# Designing a minibinder for a DUF4351 domain-containing protein

The target is a DUF4351 domain-containing protein from Ktedonobacter sp.

Target sequence: MFDKLLEEDERVIALMAEREERGRIKGEVRGKAELLTTIIEIRFPTLAEKAHSKLQHVKRLREFDQLARLVVTAPDENALRWVLDIW

Starting binder sequence: MSKEELRKKYEKIKKAAEAVLNDGSSSESLRKIARSVLKAIMEFESDVDDEEEILDKLIEYIVIIFAKLN

Here is the predicted structure of the unmutated complex.
């Protein structure tokens, strides 16, 4: 009886930690999307609207890391536009 | 990412590279990227069974091409 009550408290604590972690990840994704949009706006301002629209659908942190490397290395606006169109 | 989603992404990249080469207004820089991408796709398809690994390698290959053209 006592052990079962302690286990349920530990389960509630674990569920709250999982909810907090999901919220933290969602915030990190949003922050990365905003930063990347800003970098694109500085580097290729005509692509800012397309980048904003496309980045809203990207959910994985790994994809943002890949996109950041492409944005920094893109030789010109047409190369990055092509990347955004296929992403 | 599911296997179907990976295949769709892969086909989208292939079609986009082909579209660059079929568009007479494409820059020579972009056409070079597209040709390299299509060649890499054919080589990767023969060598690798894991579609997610192929996609990651293709993206990294594009980064390398971009850096060389910069």
């Amino acid at each position: 009886m006592f052990d079962k009550l302690l286990e349920e408290d530990e389960r509630v604590i674990a569920l709250m930690a999982e909810r907090e972690e999901r919220g933290r990840i969602k915030g990190e994704v949003r922050g990365k999307a905003e930063l990347l949009t800003t970098i694109i706006e500085i580097r290729f301002p005509t692509l800012a609207e397309k980048a904003h629209s496309k980045l809203q659908h990207v959910k994985r942190l790994r994809e943002f890391d890949q996109l950041a490397r492409l944005v920094v290395t893109a030789p010109d606006e047409n190369a990055l536009r092509w990347v955004l169109d296929i992403w | 990412m599911s296997k179907e989603e990976l295949r769709k992404k892969y086909e989208k990249i292939k079609k986009a590279a082909e579209a660059v080469l079929n568009d007479g207004s494409s820059s020579e820089s972009l056409r070079k990227i597209a040709r390299s991408v299509l060649k890499a796709i054919m080589e990767f398809e023969s060598d690798v069974d894991d579609e997610e690994e192929i996609l990651d390698k293709l993206i990294e290959y594009i980064v390398i091409i971009f850096a060389k053209l910069n």

Every structure and binding effect described here is a computational prediction, not a measurement.

## A17->S

What does A17->S do in the binder's first helix?

Result: The variant ranks higher than the starting design and becomes the template, the best design so far, on which further mutations are made. Serine only grazes target W82, as alanine did. Binder K12 gains a hydrogen bond to the backbone of target I86, so the benefit may be indirect.

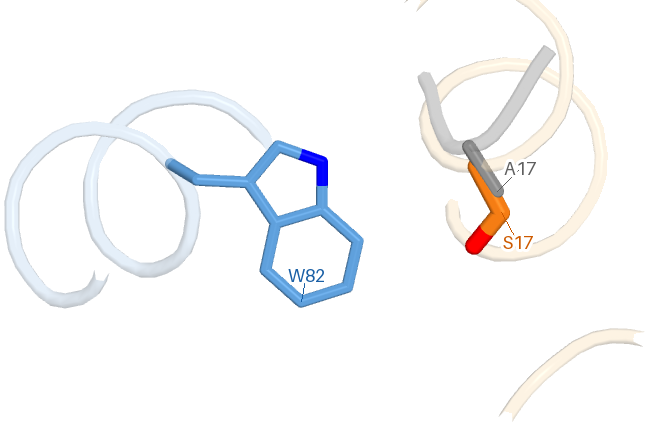
A17->S beside target W82, with the old side chain in gray, the new one in orange and target residues in blue. Each close-up shows one of several predicted models, with close polar atoms joined by dashes; the text follows the consensus of the predictions, so the two can differ.

## K9->I and V63->W

How does the binder fare with K9->I in helix 1 and V63->W in helix 3?

Result: It is far less likely to bind, by the model, and has no reliable placement on the target. In the template, K9 forms a salt bridge with target E63, and V63 rests against target R69 and L70. Isoleucine cannot keep the bridge and tryptophan may be too bulky, but their effects cannot be separated.

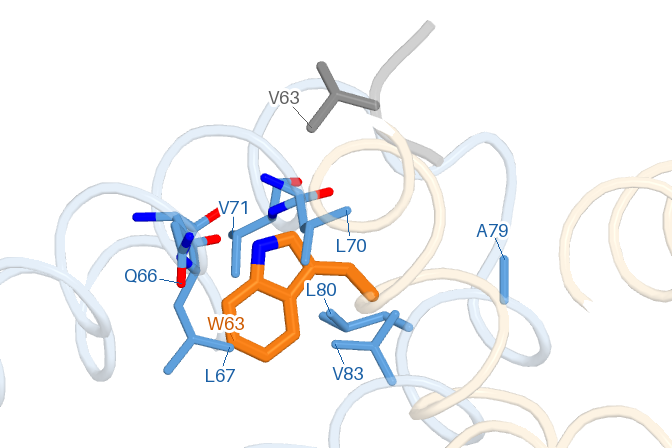
V63->W laid onto the template's pose, with target Q66, L67, L70 and V83.

## A16->P and E60->Q

What follows from A16->P in helix 1 together with E60->Q in helix 3?

Result: The pair is predicted to destabilize the complex severely, leaving no trustworthy bound structure. Binder A16 lies against target W82 in the template, and proline tends to disrupt a helix. Glutamine lacks the charge behind binder E60's salt bridge to target R69. Either mutation could be responsible.

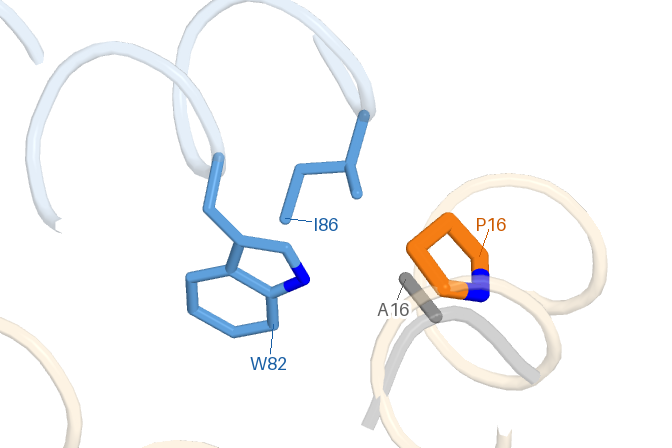
A16->P with target W82 and I86.

## N70->K

Does N70->K matter at the binder's C-terminus?

Result: Predicted binding is essentially unchanged, and the template stays. Asparagine hydrogen-bonds to the backbone of target T73 and touches P75. Lysine bonds to the backbone of target V72 instead and lies along T73 and P75, though near the like charge of R43. The replacement hydrogen bond may be enough to compensate.

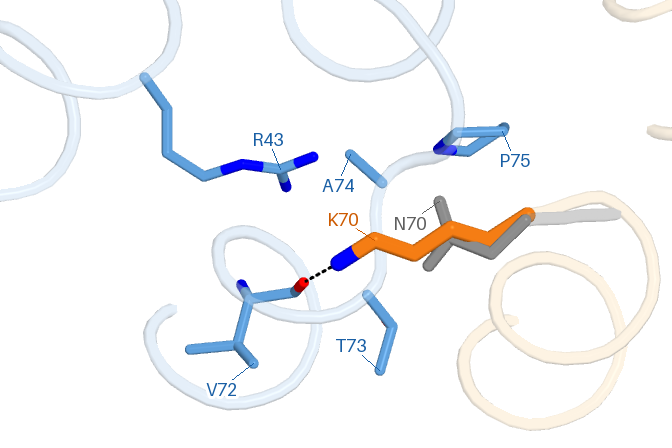
N70->K with target R43, V72, T73 and P75.

## D56->T

What is the effect of D56->T in helix 3?

Result: The variant ranks lower. Aspartate makes a salt bridge with target R62 and a hydrogen bond with Q66, whereas threonine offers just a hydrogen bond to R62. A neutral hydroxyl seems a poor substitute for a carboxylate beside this arginine.

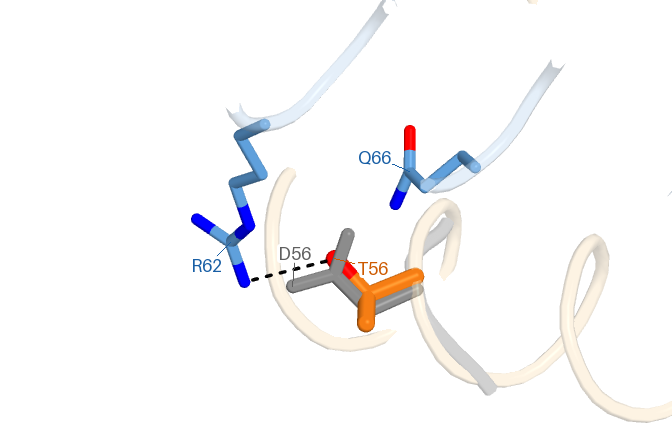
D56->T with target R62 and Q66.

## L30->I

How does L30->I in helix 2 compare with the template?

Result: Predicted binding is weaker. Both isomers contact target W82, but binder A16 loses its contact with that ring. Isoleucine branches closer to the backbone and may alter the fit, although the contacts give no firm explanation.

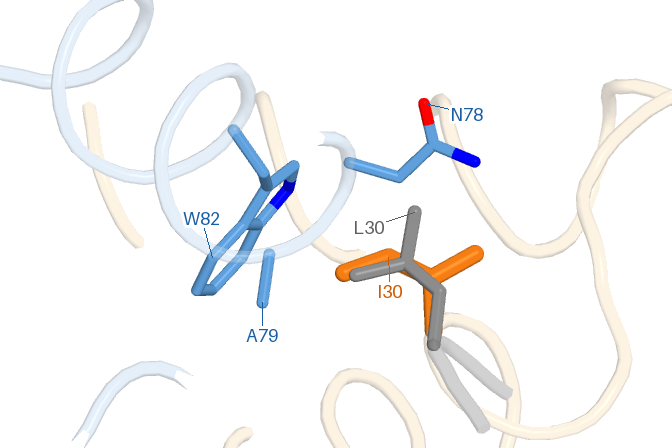
L30->I with target N78, A79 and W82.

## N70->L

What happens at the binder's last residue with N70->L?

Result: This mutation is predicted to diminish binding. Leucine sits against target T73 and P75, but its side chain cannot replace asparagine's hydrogen bond to the T73 backbone. Since lysine is tolerated, the missing polar group is a likelier cause than the change in shape.

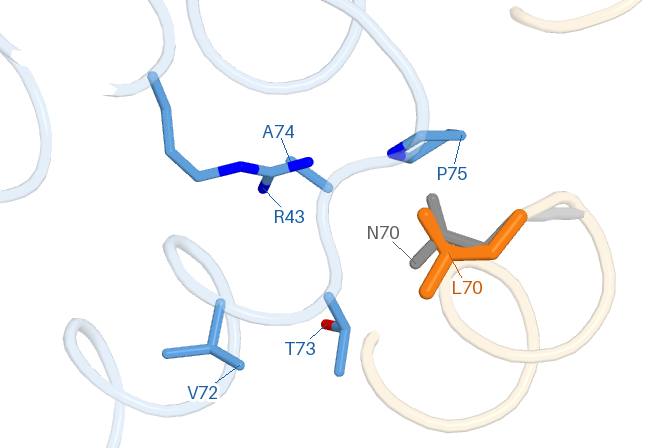
N70->L with target V72, T73 and P75.

## N70->Q

And what of N70->Q at the same position?

Result: The variant ranks about level with the template, which is kept. Glutamine's longer reach lets it hydrogen-bond to the backbone of target V72, T73 and A74, while binder K12 loses its bond to the target I86 backbone. Position 70 appears to favor a hydrogen-bond donor, though extra bonds bring no net gain here.

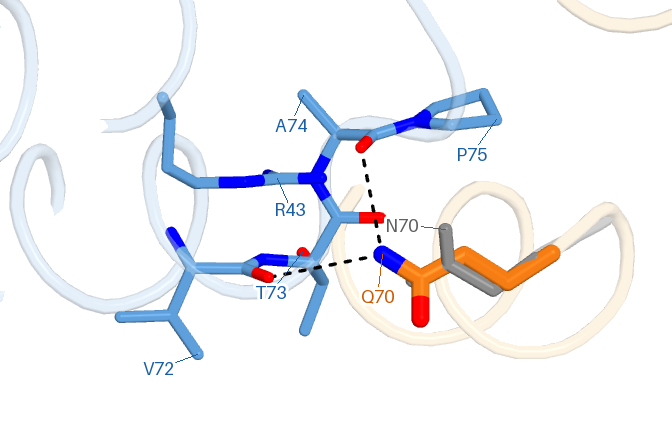
N70->Q with target V72, T73, A74 and P75.

## D56->A

How does the complex respond to D56->A?

Result: The binder is less likely to bind, by the model. Alanine keeps no lasting contact with the target, giving up both the salt bridge to R62 and the hydrogen bond to Q66. Together with the threonine variant, this suggests that the negative charge is useful here.

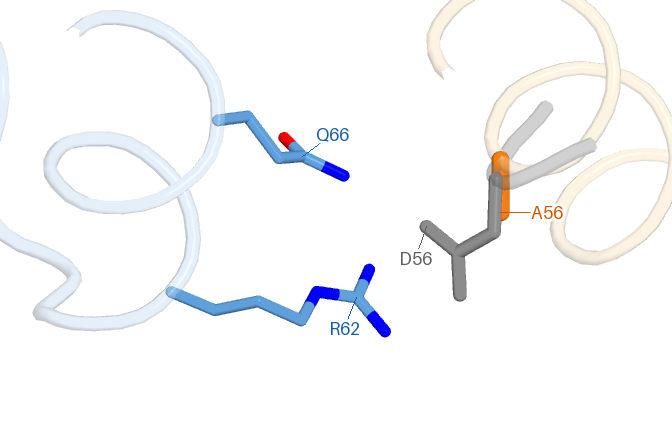
D56->A with target R62 and Q66.

## F66->L

What does F66->L do near the end of helix 3?

Result: Predicted binding is much weaker. The phenylalanine ring spans a largely hydrophobic patch formed by target L70, T73, A74, P75, A79 and V83, of which leucine reaches only L70 and T73. Helix 2 picks up contacts with target N78 and W82, but these apparently cannot make up for the underfilled patch.

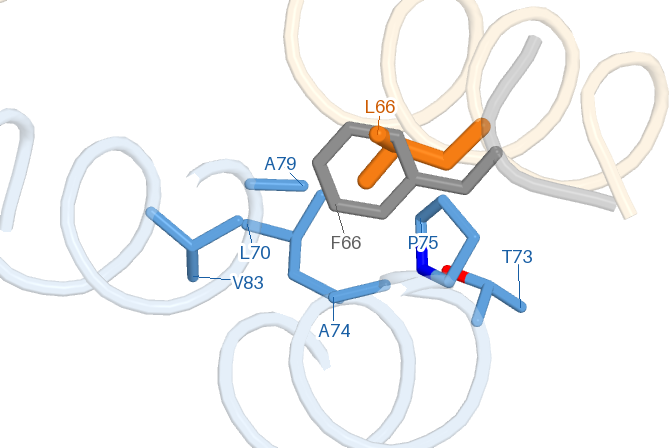
F66->L with target L70, T73, A74, P75, A79 and V83.

## V63->I

Does V63->I make a difference in helix 3?

Result: Predicted binding holds roughly steady, so valine stays in the template. Isoleucine meets the same target residues, R69 and L70. Both side chains are hydrophobic and beta-branched, and the site seems to accommodate the extra carbon without rewarding it.

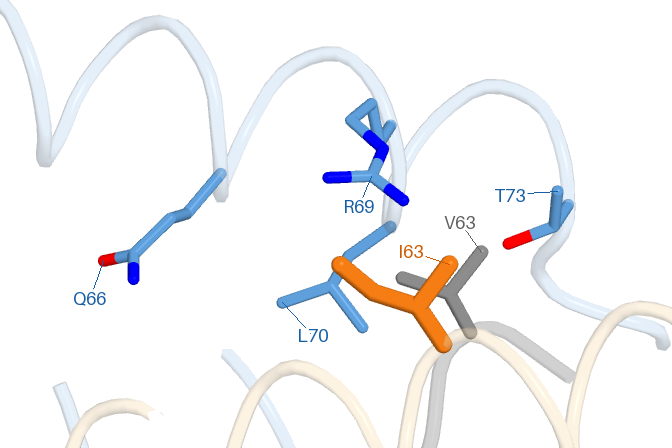
V63->I with target Q66, R69, L70 and T73.

## F66->G

What comes of F66->G?

Result: The variant ranks far lower, and the model cannot place it with confidence. Glycine leaves nothing to cover the target patch between L70 and V83, and it also favors helices poorly. With the leucine variant, this points to the large ring as an anchor of the interface.

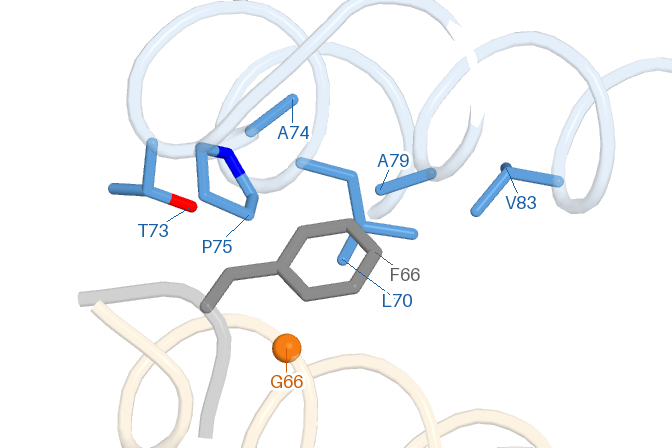
F66->G with target L70, T73, P75, A79 and V83.

## V20->I and V63->S

How do V20->I in helix 1 and V63->S in helix 3 act together?

Result: They are predicted to destabilize the complex. Binder I20 keeps valine's contact with target W82, although binder L30 trades W82 for N78. Serine merely brushes target R69, L70 and T73, where valine sat firmly against R69 and L70. Lost hydrophobic contact is a plausible cause, but neither mutation is tested alone.

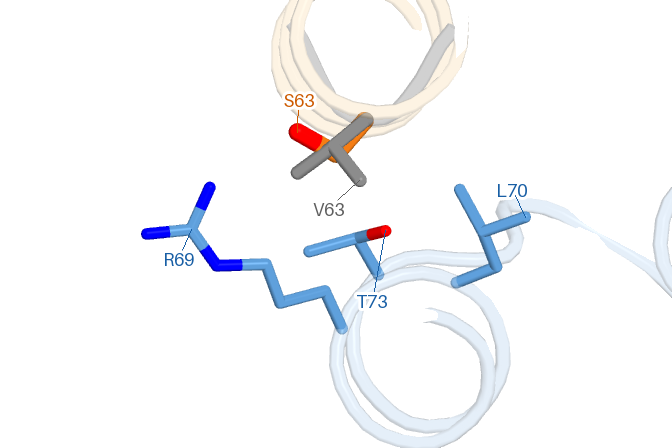
V63->S with target R69, L70 and T73.

## A67->K

What does A67->K change at the end of helix 3?

Result: The ranking hardly moves, and the template is retained. Lysine lies against target T73, which alanine only skims, while binder A16 and V20 lose contact with target W82. The gain and the losses may offset each other.

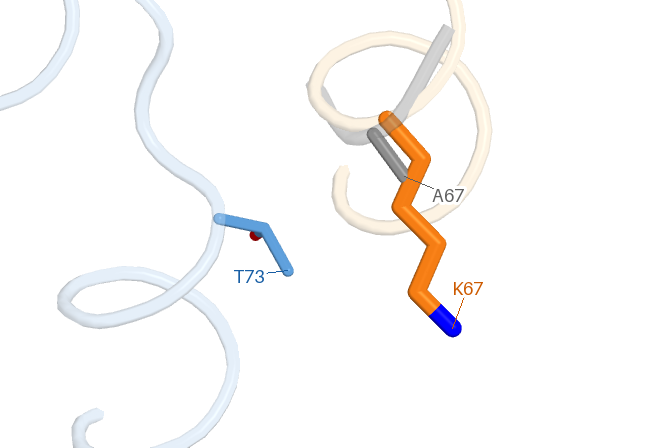
A67->K with target T73.

## M1->L

Does M1->L matter at the binder's N-terminus?

Result: The variant is about as likely to bind as the template, by the model, and is not carried forward. Leucine rests against target R60 just as methionine does, so either nonpolar side chain seems adequate.

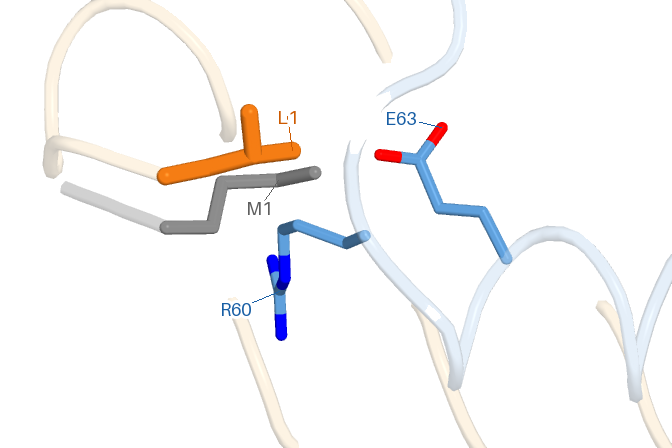
M1->L with target R60 and E63.

## I62->S

What is the effect of I62->S in helix 3?

Result: It is predicted to diminish binding sharply, and no dependable bound arrangement emerges. In the template, isoleucine sits against target L70 and W82, about a helical turn from binder F66. A small polar serine probably leaves a gap in this hydrophobic cluster.

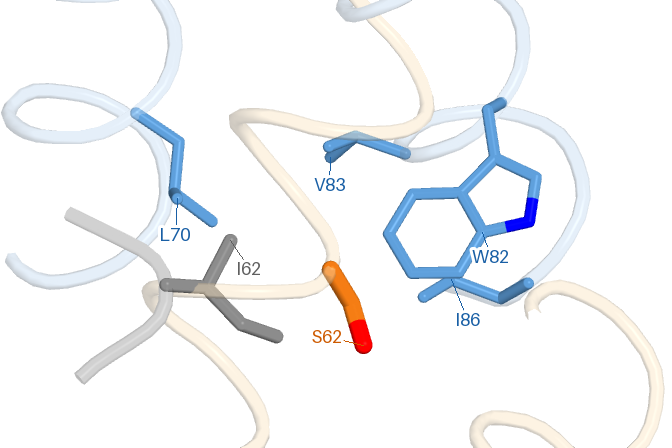
I62->S laid onto the template's pose, with target L70, W82, V83 and I86.

## K9->R

How does K9->R in helix 1 fare?

Result: Predicted binding is stronger, and this variant, carrying A17->S and K9->R, becomes the template. Arginine preserves the salt bridge with target E63. Binder I13 gains contact with target I86, while binder K12 loses its hydrogen bond to that residue's backbone. The broader guanidinium group may seat helix 1 better, though the contacts do not settle this.

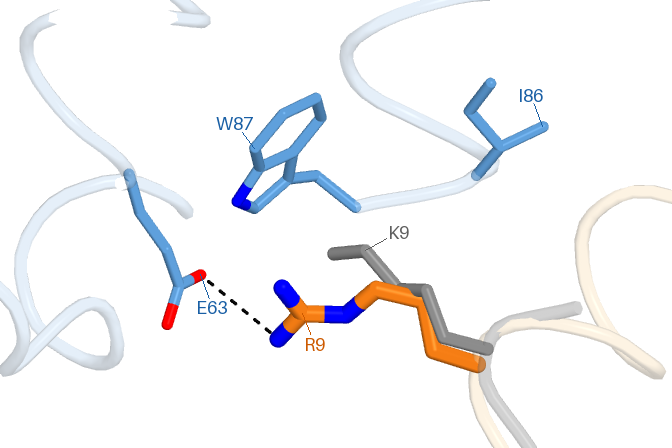
K9->R with target E63, I86 and W87.

## G24->P and A34->V

What do G24->P in a binder loop and A34->V in helix 2 do together?

Result: The pair is predicted to boost binding, and both mutations join the template. Valine reaches target W82, which alanine does not. Position 24 has no persistent target contact before or after, though proline may stiffen the loop. Credit cannot be assigned to either alone.

Helix 1 also engages differently: binder S17 hydrogen-bonds to target W82, R9 bonds to the target I86 backbone, and A16 meets target D85. Meanwhile, binder M1 and E5 let go of target R60, and binder N70 leaves target P75.

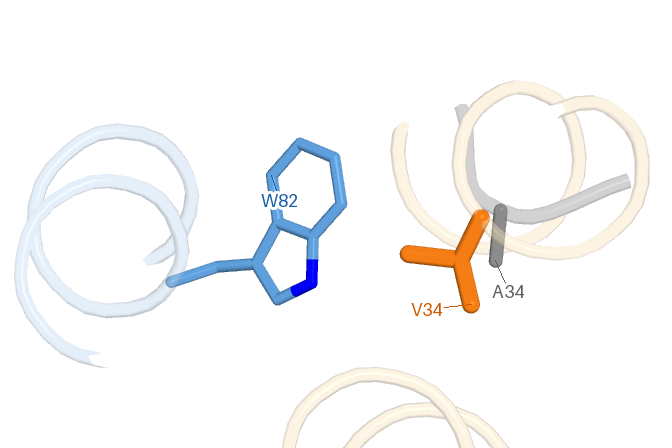
A34->V with target W82.

## R9->L and V63->L

What follows from R9->L in helix 1 with V63->L in helix 3?

Result: The variant ranks much lower, so the template stands. Binder L9 still touches target W87 but loses arginine's salt bridge to E63 and its hydrogen bond to the I86 backbone. Binder L63 keeps target R69 and L70 and adds T73. Elsewhere, binder K12's bond to the target W87 backbone and binder E52's salt bridge to target R60 disappear. Losing the charge at position 9 is a plausible cause, but the mutation at 63 may contribute.

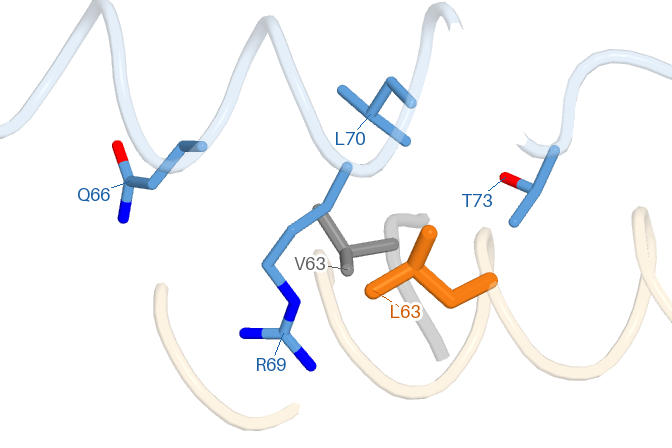
V63->L with target Q66, R69, L70 and T73.

## What this target wants from a binder

The best design carries K9->R, A17->S, G24->P and A34->V. It ranks far higher than the starting design, and its interface is predicted with confidence.

Final binder sequence: MSKEELRKRYEKIKKASEAVLNDPSSSESLRKIVRSVLKAIMEFESDVDDEEEILDKLIEYIVIIFAKLN

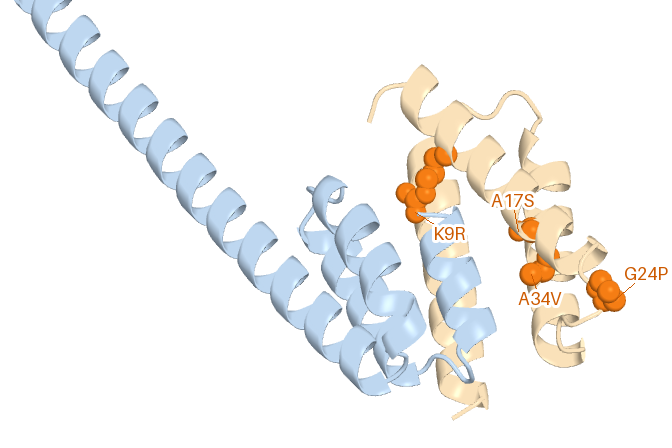
The final complex, with the target in pale blue, the binder in pale orange and side chains that differ from the start as orange spheres.

The predictions favor a hydrophobic center built on helix 3. Binder F66 supplies a large ring for the patch from target L70 to V83, and I62 supplies a bulky nonpolar side chain against target L70 and W82. Valine or isoleucine serves at 63. Target W82 is further surrounded by binder V20, L30, I33 and V34, with a hydrogen bond from S17. Leucine is preferred to isoleucine at 30.

Around this center, the predictions favor complementary charges: arginine at binder position 9 facing target E63, and aspartate at 56 facing target R62. Binder E60 pairs with target R62 and R69, though its contribution is never isolated. Position 70 does best with a side chain that can hydrogen-bond to the target backbone near T73, while positions 1 and 67 tolerate the substitutions tried.

The predictions argue against shrinking 62 or 66, neutralizing 56, or placing leucine at 70. Hydrophobic residues at 9, proline at 16, and tryptophan, serine or leucine at 63 also call for caution, although each appears only alongside another mutation.